Designing a nanobody against a Burkholderia ubonensis protein

The target is the ribosomal protein L7/L12 C-terminal domain-containing protein from Burkholderia ubonensis.

Target sequence: MRALRRYTDCFNHNRTQIMEKMTSEQRRARILELQTELNRLRAEELIELGTEVDYKLVMSECRELVQKGDRVKAVNHYRLKTGSGLREAYDVMQQFA

Starting nanobody, numbered sequentially along the chain: QVQLVESGGGLVQSGDSLRLSCTASGRTSSIELMGWYRQAPGKRRELVADIMSDGSTVYADSVKGRFTISRDNTKDTVYLQMNSLKPEDTAVYYCNAFDFGSNEEYWGKGTQVTVSS

Structure prediction before any mutation:
């Protein structure tokens, strides 16, 4: 197809283009992008070291417990993993009804 | 309104025991759950133990076999017996209570427990 070949040519075109000196606005945007990525990597490292809570994993484990009919275990699991009080844990588990 | 007052914290050596108490006052008739959380500097708050009015309990794995929670419903008081204390147990311990009637959660101001090696 001629359209697909044109897209393929565009994709392969000019991968060696040299970047010109950044403007002040481009530099500021790049700094923000790098800071965001650094914060994401720091959060991942803290979870691996056990200093932050992996809420996605905890929620998955709690959902499994609720689906097995173990709602009380799910509430207590959430509280033990997150340090949350009973009100928050109860409300979170109601979302799996 | 409910107020929680903790007592029994202090400085002890590794291997020692302490007993914390927490007394609820005010509109306490619907408080079914009382317990303890702790927070060390630079760490997140963690549940230590709690007890329902029917006597059922929850413990963190880190304290099982060393800590015992108990409750005197006639005095609206919960106790935490802490045996074989370790430096890792050093934290501010907060009393916690939940009123099932009002769906309100209450926290004490905390009592410091410091365990030196």
């Amino acid at each position: 197809m001629r359209a697909l070949r044109r897209y393929t040519d565009c994709f392969n075109h000019n991968r060696t283009q040299i970047m010109e000196k950044m403007t002040s606005e481009q530099r500021r945007a790049r700094i923000l992008e790098l800071q965001t990525e650094l914060n994401r990597l720091r959060a991942e490292e803290l979870i691996e070291l056990g200093t932050e809570v992996d809420y996605k994993l905890v929620m998955s484990e709690c959902r499994e417990l609720v689906q097995k009919g173990d709602r009380v275990k799910a509430v207590n699991h959430y509280r033990l993993k997150t340090g949350s009080g009973l009100r928050e844990a109860y409300d979170v588990m109601q979302q799996f009804a | 309104q409910v107020q929680l007052v903790e007592s029994g914290g202090g400085l002890v050596q590794s291997g020692d025991s302490l007993r914390l108490s927490c007394t609820a006052s005010g509109r306490t008739s619907s408080i079914e759950l009382m317990g303890w959380y702790r927070q060390a500097p630079g760490k997140r708050r963690e549940l230590v133990a709690d007890i329902m009015s029917d006597g059922s309990t929850v413990y963190a794995d880190s304290v099982k076999g060393r800590f015992t929670i108990s409750r005197d419903n006639t005095k609206d008081t919960v106790y935490l017996q802490m045996n074989s204390l370790k430096p890792e147990d050093t934290a501010v311990y907060y009393c916690n209570a939940f009123d099932f009637g009002s769906n309100e959660e209450y926290w004490g101001k905390g009592t410091q427990v410091t365990v030196s090696s």

Every structure and binding outcome described here is a computed prediction, not a measurement.

What happens with Glu105Tyr, a swap in the binder's CDR3 loop? Predicted affinity is far lower than for the starting design, which remains the reference for comparison. Glu105 lies against the target's Gly85 and hydrogen-bonds to the backbone of its Leu86, whereas the variant has no reliable placement on the target. Leu86 begins a helix, where exposed backbone NH groups often welcome a carboxylate, and a bulky, neutral tyrosine is probably a poor substitute.

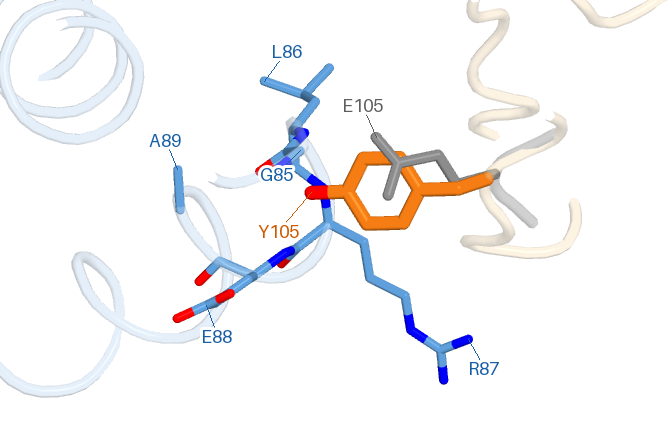
Glu105Tyr laid onto the reference pose, with the old side chain in gray, the new one in orange and target residues Gly85 to Ala89 in blue. The close-ups each come from a single predicted structure, whose polar contacts are dashed; the text follows the consensus of the predictions, so the two can differ.

How does Phe98Leu, earlier in CDR3, fare? It ranks far worse. Phe98 rests against the target's Leu86 and Arg87, but with leucine no dependable pose emerges. Both side chains are hydrophobic, so the difference may lie in shape, with a flat ring fitting where a branched chain does not.

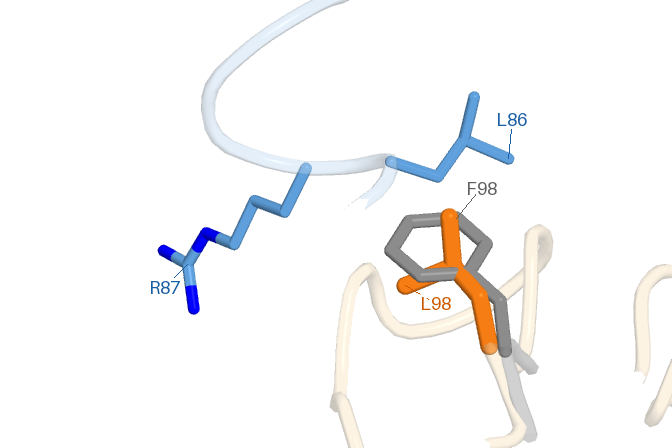
Phe98Leu laid onto the reference pose, beside target Leu86 and Arg87.

What about Asn103Tyr, also in CDR3? This variant is predicted to bind better and becomes the reference. Asn103 only grazes the target's Arg87, while Tyr103 lies against Arg87, Tyr90 and Asp91 of the target helix and hydrogen-bonds to Asp91. Tyrosine plausibly suits this partly polar surface because it offers a broad ring tipped with a hydroxyl. Elsewhere, binder Phe100 gains contact with target Tyr90, and binder Trp107 with target Gly85.

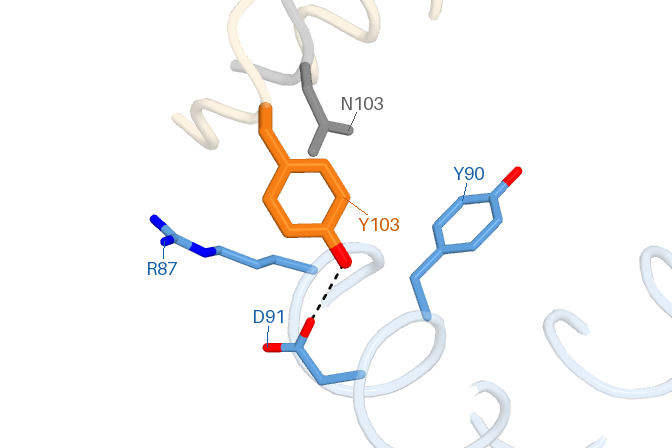
Asn103Tyr with target Arg87, Tyr90 and Asp91.

With Tyr103 carried forward, what comes of combining Leu33Phe in CDR1 with Phe98Trp and Glu104Ile in CDR3? The calculation disfavors the combination. Phe33 touches target Leu86 as leucine does, and Trp98 adds target Tyr90 to that position's partners. Ile104 gives up glutamate's faint contact with target Arg87. Binder Asp50 and Val58 gain packing against target Arg79 and Asn76 respectively, while binder Phe100 leaves target Leu86. Added contacts thus do not guarantee a better rank, though no single swap can be blamed.

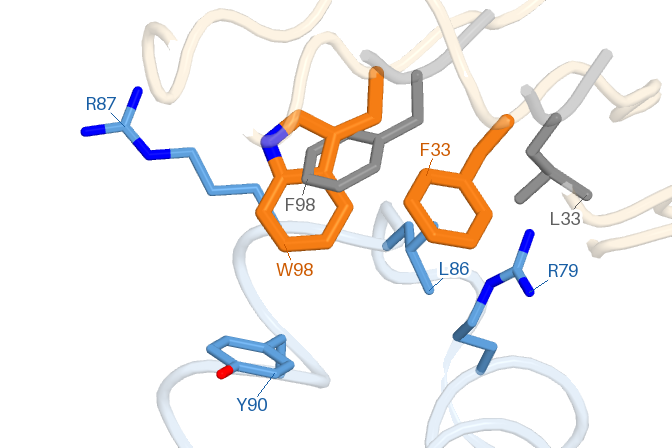
Phe98Trp and Leu33Phe with target Arg79, Leu86, Arg87 and Tyr90.

What does Glu105Met do? The variant is predicted to bind far more weakly. In the reference, Glu105 touches target Gly85 and Arg87 and bonds to the backbone between them; with methionine, the binder's placement is uncertain. Methionine has similar reach and flexibility, which suggests that the carboxylate is what matters.

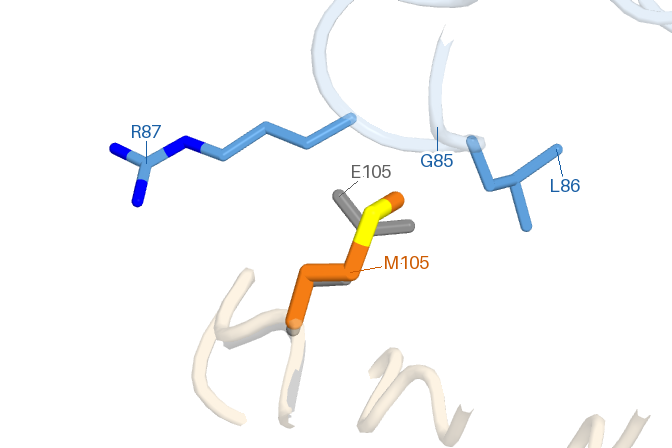
Glu105Met laid onto the reference pose, near target Gly85, Leu86 and Arg87.

How do Asp50Glu and Tyr59Phe in CDR2 work out together with Phe98Leu? They rank far worse, and the binder shifts on the target. Glu50 keeps aspartate's salt bridge to target Arg79, adding a hydrogen bond to the target's Asn76 and contact with its Leu80. Phe59 loses tyrosine's light touch on Leu80, and Leu98 keeps target Leu86 but trades Arg87 for Arg79.

In this pose, binder Leu33 moves from target Leu86 to Asn76, and binder Met52 and Phe100 reach target Lys73 and Val72. The binder's framework Tyr37 loses its packing and hydrogen bond with target Ser84. Since Phe98Leu alone is already costly in the starting design, the CDR2 swaps cannot be judged separately.

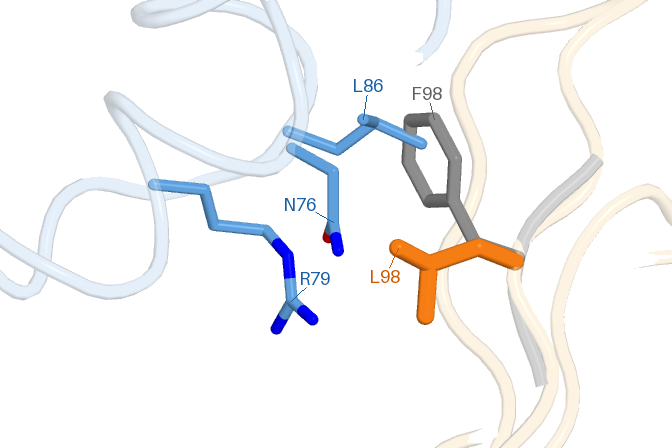
Phe98Leu with target Asn76, Arg79 and Leu86, the old binder laid onto the new pose.

Where does a variant with Tyr59Phe, Phe98Ser and Tyr103Leu land? It ranks about the same, and the reference stays. Position 59 skims target Leu80 with either ring. Ser98 and Leu103 only brush target Leu86 and Arg87 respectively, giving up the aromatic packing and the bond to target Asp91. Binder Phe100 and Trp107 also lose target Tyr90 and Gly85. The contacts do not explain why the rank holds.

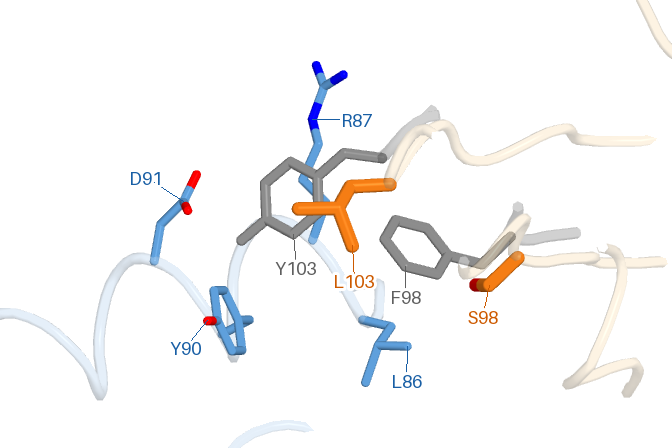
Tyr103Leu and Phe98Ser with target Leu86, Arg87, Tyr90 and Asp91.

And Phe98Ser by itself? Predicted affinity is lower. The ring's packing against target Leu86 and Arg87 shrinks to a marginal touch on Leu86, and binder Phe100 parts from target Tyr90. Lost packing is a likely cost, yet serine does less harm than leucine does in the starting design, so size is not the whole story. The other swaps in the preceding variant apparently offset this cost.

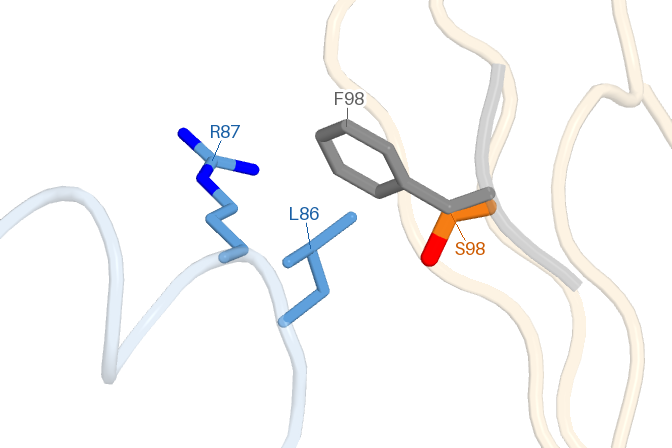
Phe98Ser with target Leu86 and Arg87.

What if Val58Phe in CDR2 joins Phe98Leu and Tyr103Asn? This set is strongly disfavored by the calculation. In the reference, Val58 sits against target Leu80, while the rings at 98 and 103 cover the helix that begins at target Leu86. The variant yields no trustworthy pose to compare with that. It includes the costly Leu98 and undoes Asn103Tyr, so it says little about Phe58.

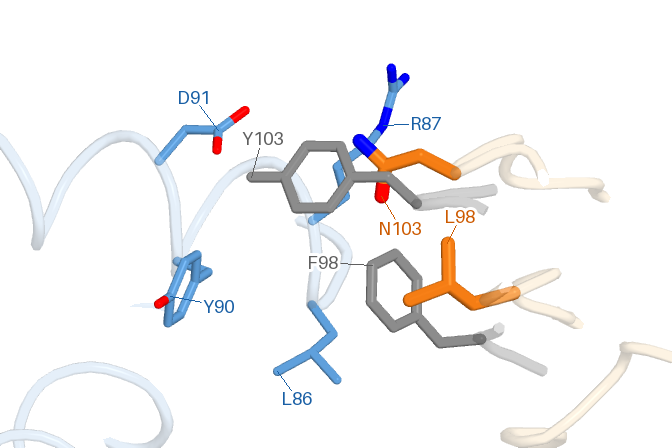
Tyr103Asn and Phe98Leu with target Leu86, Arg87, Tyr90 and Asp91.

How does the binder respond to Asp50His, Val58Gln and Tyr103Lys? It is predicted to bind far worse, and its position on the target is unresolved. The swaps remove the acid paired with target Arg79, put a polar group by target Leu80, and replace the ring beside target Arg87 with a positive charge. Any of these could contribute.

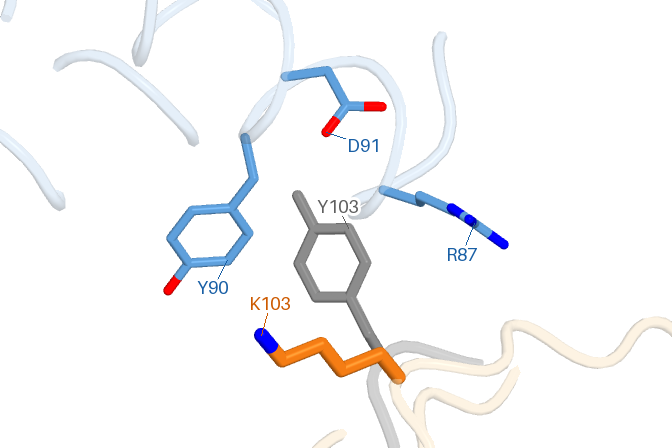
Tyr103Lys laid onto the reference pose, near target Arg87, Tyr90 and Asp91.

What is the effect of Val58Phe, Tyr103Asn and Glu105Pro together? Predicted affinity is much lower, with no reliable arrangement of the complex. Proline restricts the loop and cannot reproduce glutamate's side-chain bond to the backbone of target Leu86. That may matter, but the binder's partners for target Leu80 and Asp91 change at the same time.

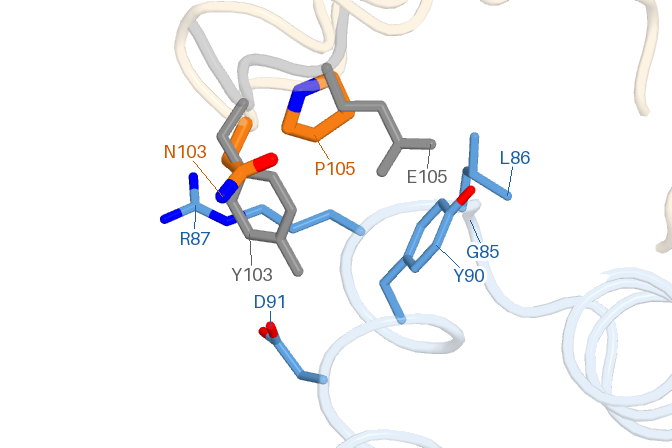
Tyr103Asn and Glu105Pro laid onto the reference pose, near target Gly85 to Arg87, Tyr90 and Asp91.

What follows from Tyr59Trp with Phe100Leu and Tyr103Glu in CDR3? The variant ranks worse. Trp59, like tyrosine, hardly reaches target Leu80. Leu100 loses phenylalanine's hold on target Leu86 and Tyr90, and Glu103 replaces tyrosine's contacts with a backbone hydrogen bond to target Arg87. Binder Phe98 also loses target Arg87, while binder Val58 gains target Asn76. Thinner coverage of the helix around Tyr90 is a possible cause.

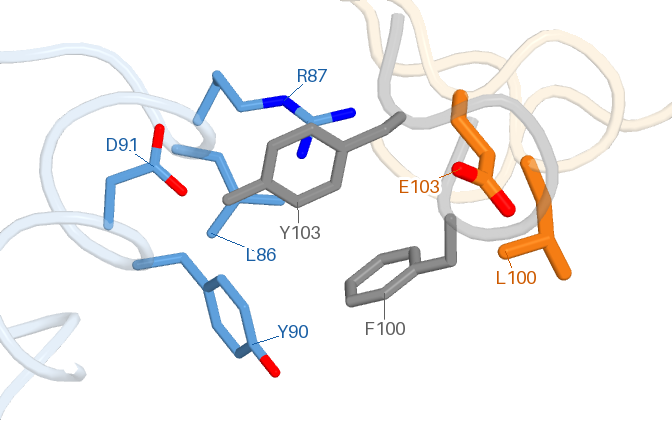
Tyr103Glu and Phe100Leu with target Leu86, Arg87, Tyr90 and Asp91.

How does Phe98Leu alone behave now that Tyr103 is present? It is again predicted to bind far more weakly. This time there is a pose to read, in which Leu98 keeps target Leu86 but lacks phenylalanine's contact with Arg87. An aromatic face can lie along an arginine in a way leucine cannot, although serine loses that contact too at less cost, so the size of the drop is unexplained.

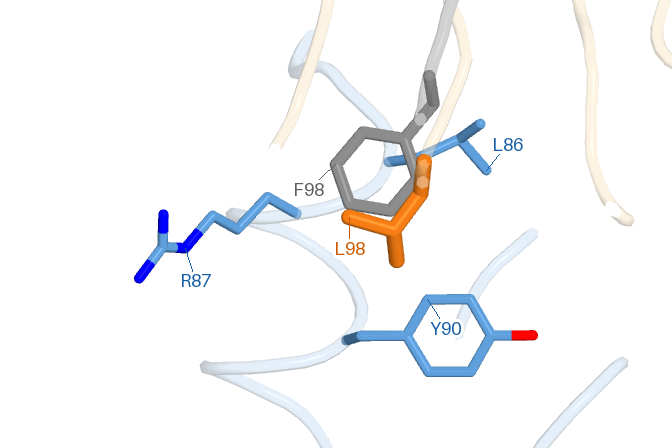
Phe98Leu with target Leu86, Arg87 and Tyr90.

What does the calculation make of Glu105Leu? It strongly disfavors the swap and finds no convincing pose. Leucine might supply packing near target Gly85 and Arg87, as glutamate does, but its side chain cannot accept a hydrogen bond from the target backbone.

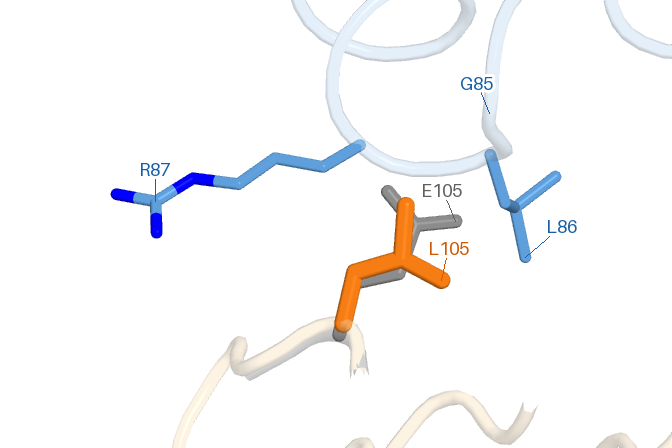
Glu105Leu laid onto the reference pose, near target Gly85, Leu86 and Arg87.

And Glu105Tyr in the presence of Tyr103? It ranks far worse, as it does in the starting design, and again cannot be placed with confidence. The added contacts of Tyr103 seem unable to make up for losing glutamate's interaction around target Leu86.

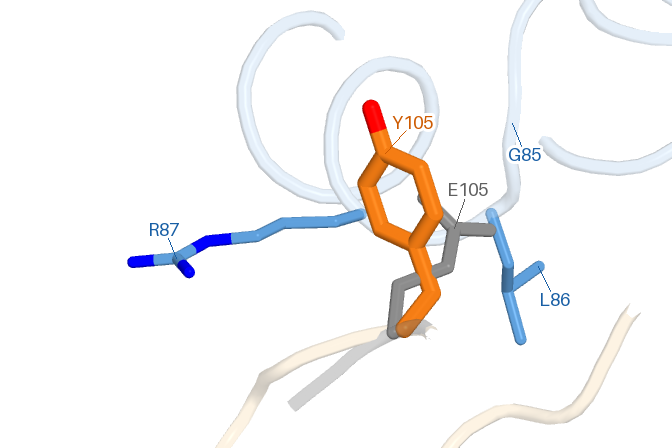
Glu105Tyr laid onto the reference pose, near target Gly85, Leu86 and Arg87.

How does Val58Tyr in CDR2 compare with the reference? Its predicted affinity is far lower. Both side chains lie against target Leu80, and the contact that disappears is elsewhere, between binder Phe100 and target Tyr90. The larger ring may nudge the binder out of position, but the contacts do not account for so large a change.

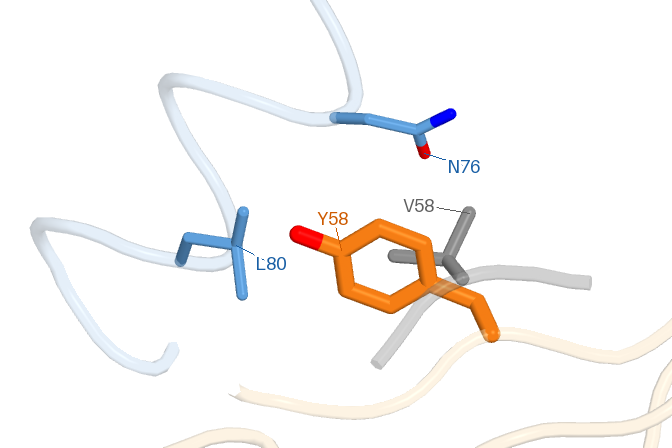
Val58Tyr with target Asn76 and Leu80.

What about Asp50Leu, in the same loop? This variant is predicted to bind far worse and has no well-defined pose. Asp50 forms a salt bridge with target Arg79. Leucine is similar in size and branching but uncharged, so leaving that arginine without its partner is the likely cost.

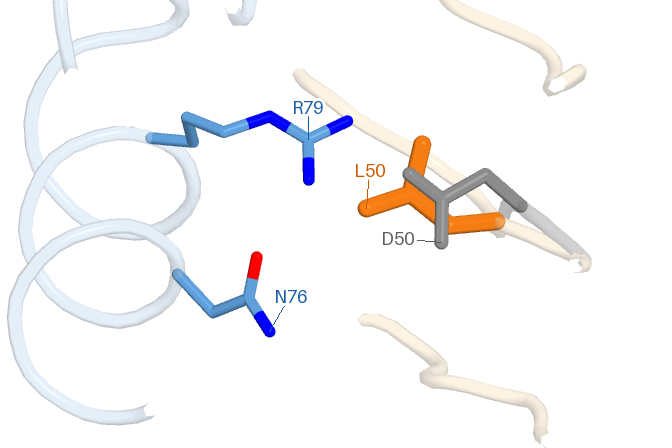
Asp50Leu laid onto the reference pose, near target Asn76 and Arg79.

What results from Leu33Thr in CDR1, Met52Lys in CDR2 and Phe100Glu in CDR3? The variant is predicted to bind more tightly and becomes the reference. Thr33 retains leucine's contact with target Leu86, and neither residue at 52 touches the target consistently. Glu100 only grazes target Tyr90, whereas phenylalanine covers both it and Leu86. Meanwhile, binder Phe98 gains target Tyr90, and binder Glu104 forms a salt bridge with target Arg87. The benefit may come through these unchanged neighbors, but no one swap can take the credit.

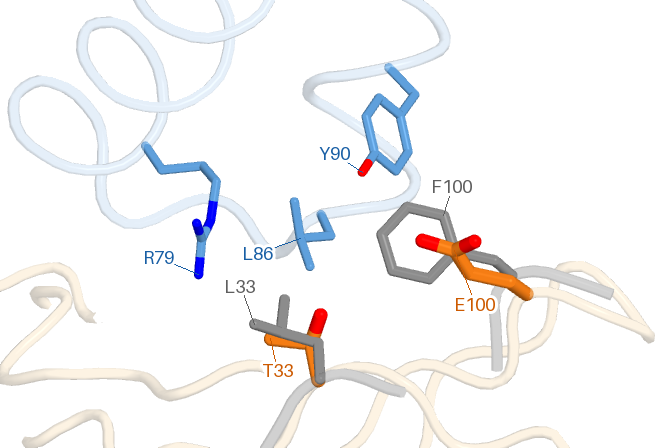
Phe100Glu and Leu33Thr with target Arg79, Leu86 and Tyr90.

This design, carrying Leu33Thr, Met52Lys, Phe100Glu and Asn103Tyr, is the best overall. It ranks far better than the start, and its interface is predicted with moderate confidence.

Final sequence: QVQLVESGGGLVQSGDSLRLSCTASGRTSSIETMGWYRQAPGKRRELVADIKSDGSTVYADSVKGRFTISRDNTKDTVYLQMNSLKPEDTAVYYCNAFDEGSYEEYWGKGTQVTVSS

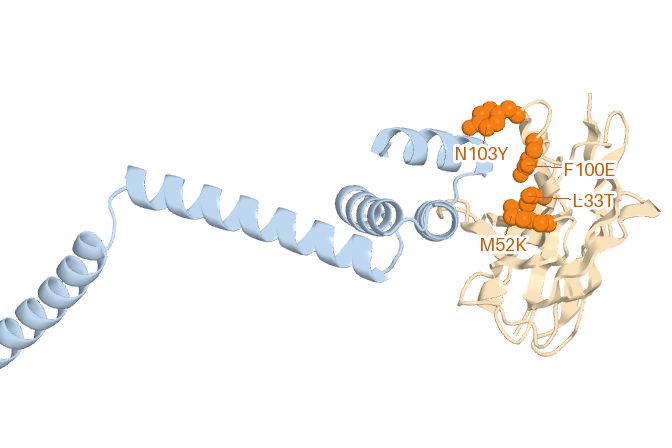
The whole final complex, with the target in pale blue, the binder in pale orange and side chains that differ from the start as orange spheres.

Against this target, the predictions favor a binder with well-placed acids and aromatic rings. They favor glutamate at binder position 105, bonded to the backbone of target Leu86, and aspartate at 50, paired with target Arg79. The binder's Glu104 adds a salt bridge to target Arg87, though its contribution is never isolated. Along the target helix from Leu86 to Asp91, the preferred binder residues are phenylalanine at 98 and tyrosine at 103, while a compact valine at 58 suits target Leu80.

The binder's framework also carries part of the modelled interface. Tyr37 and Arg45 bond to the backbone of the target's Gly83 and Ser84 loop, Leu47 lies against target Arg79 and Leu80, Arg44 reaches target Gly50 and Val53, and Trp107 meets target Gly85. These framework residues are never swapped, so their importance is untested. Binder positions 33, 52 and 100 accept polar side chains, at least in combination.

The predictions argue against hydrophobic or aromatic replacements for Glu105, leucine at 50 or 98, and tyrosine at 58. They favor keeping the binder's existing polar anchors and extending its coverage toward target Tyr90 and Asp91.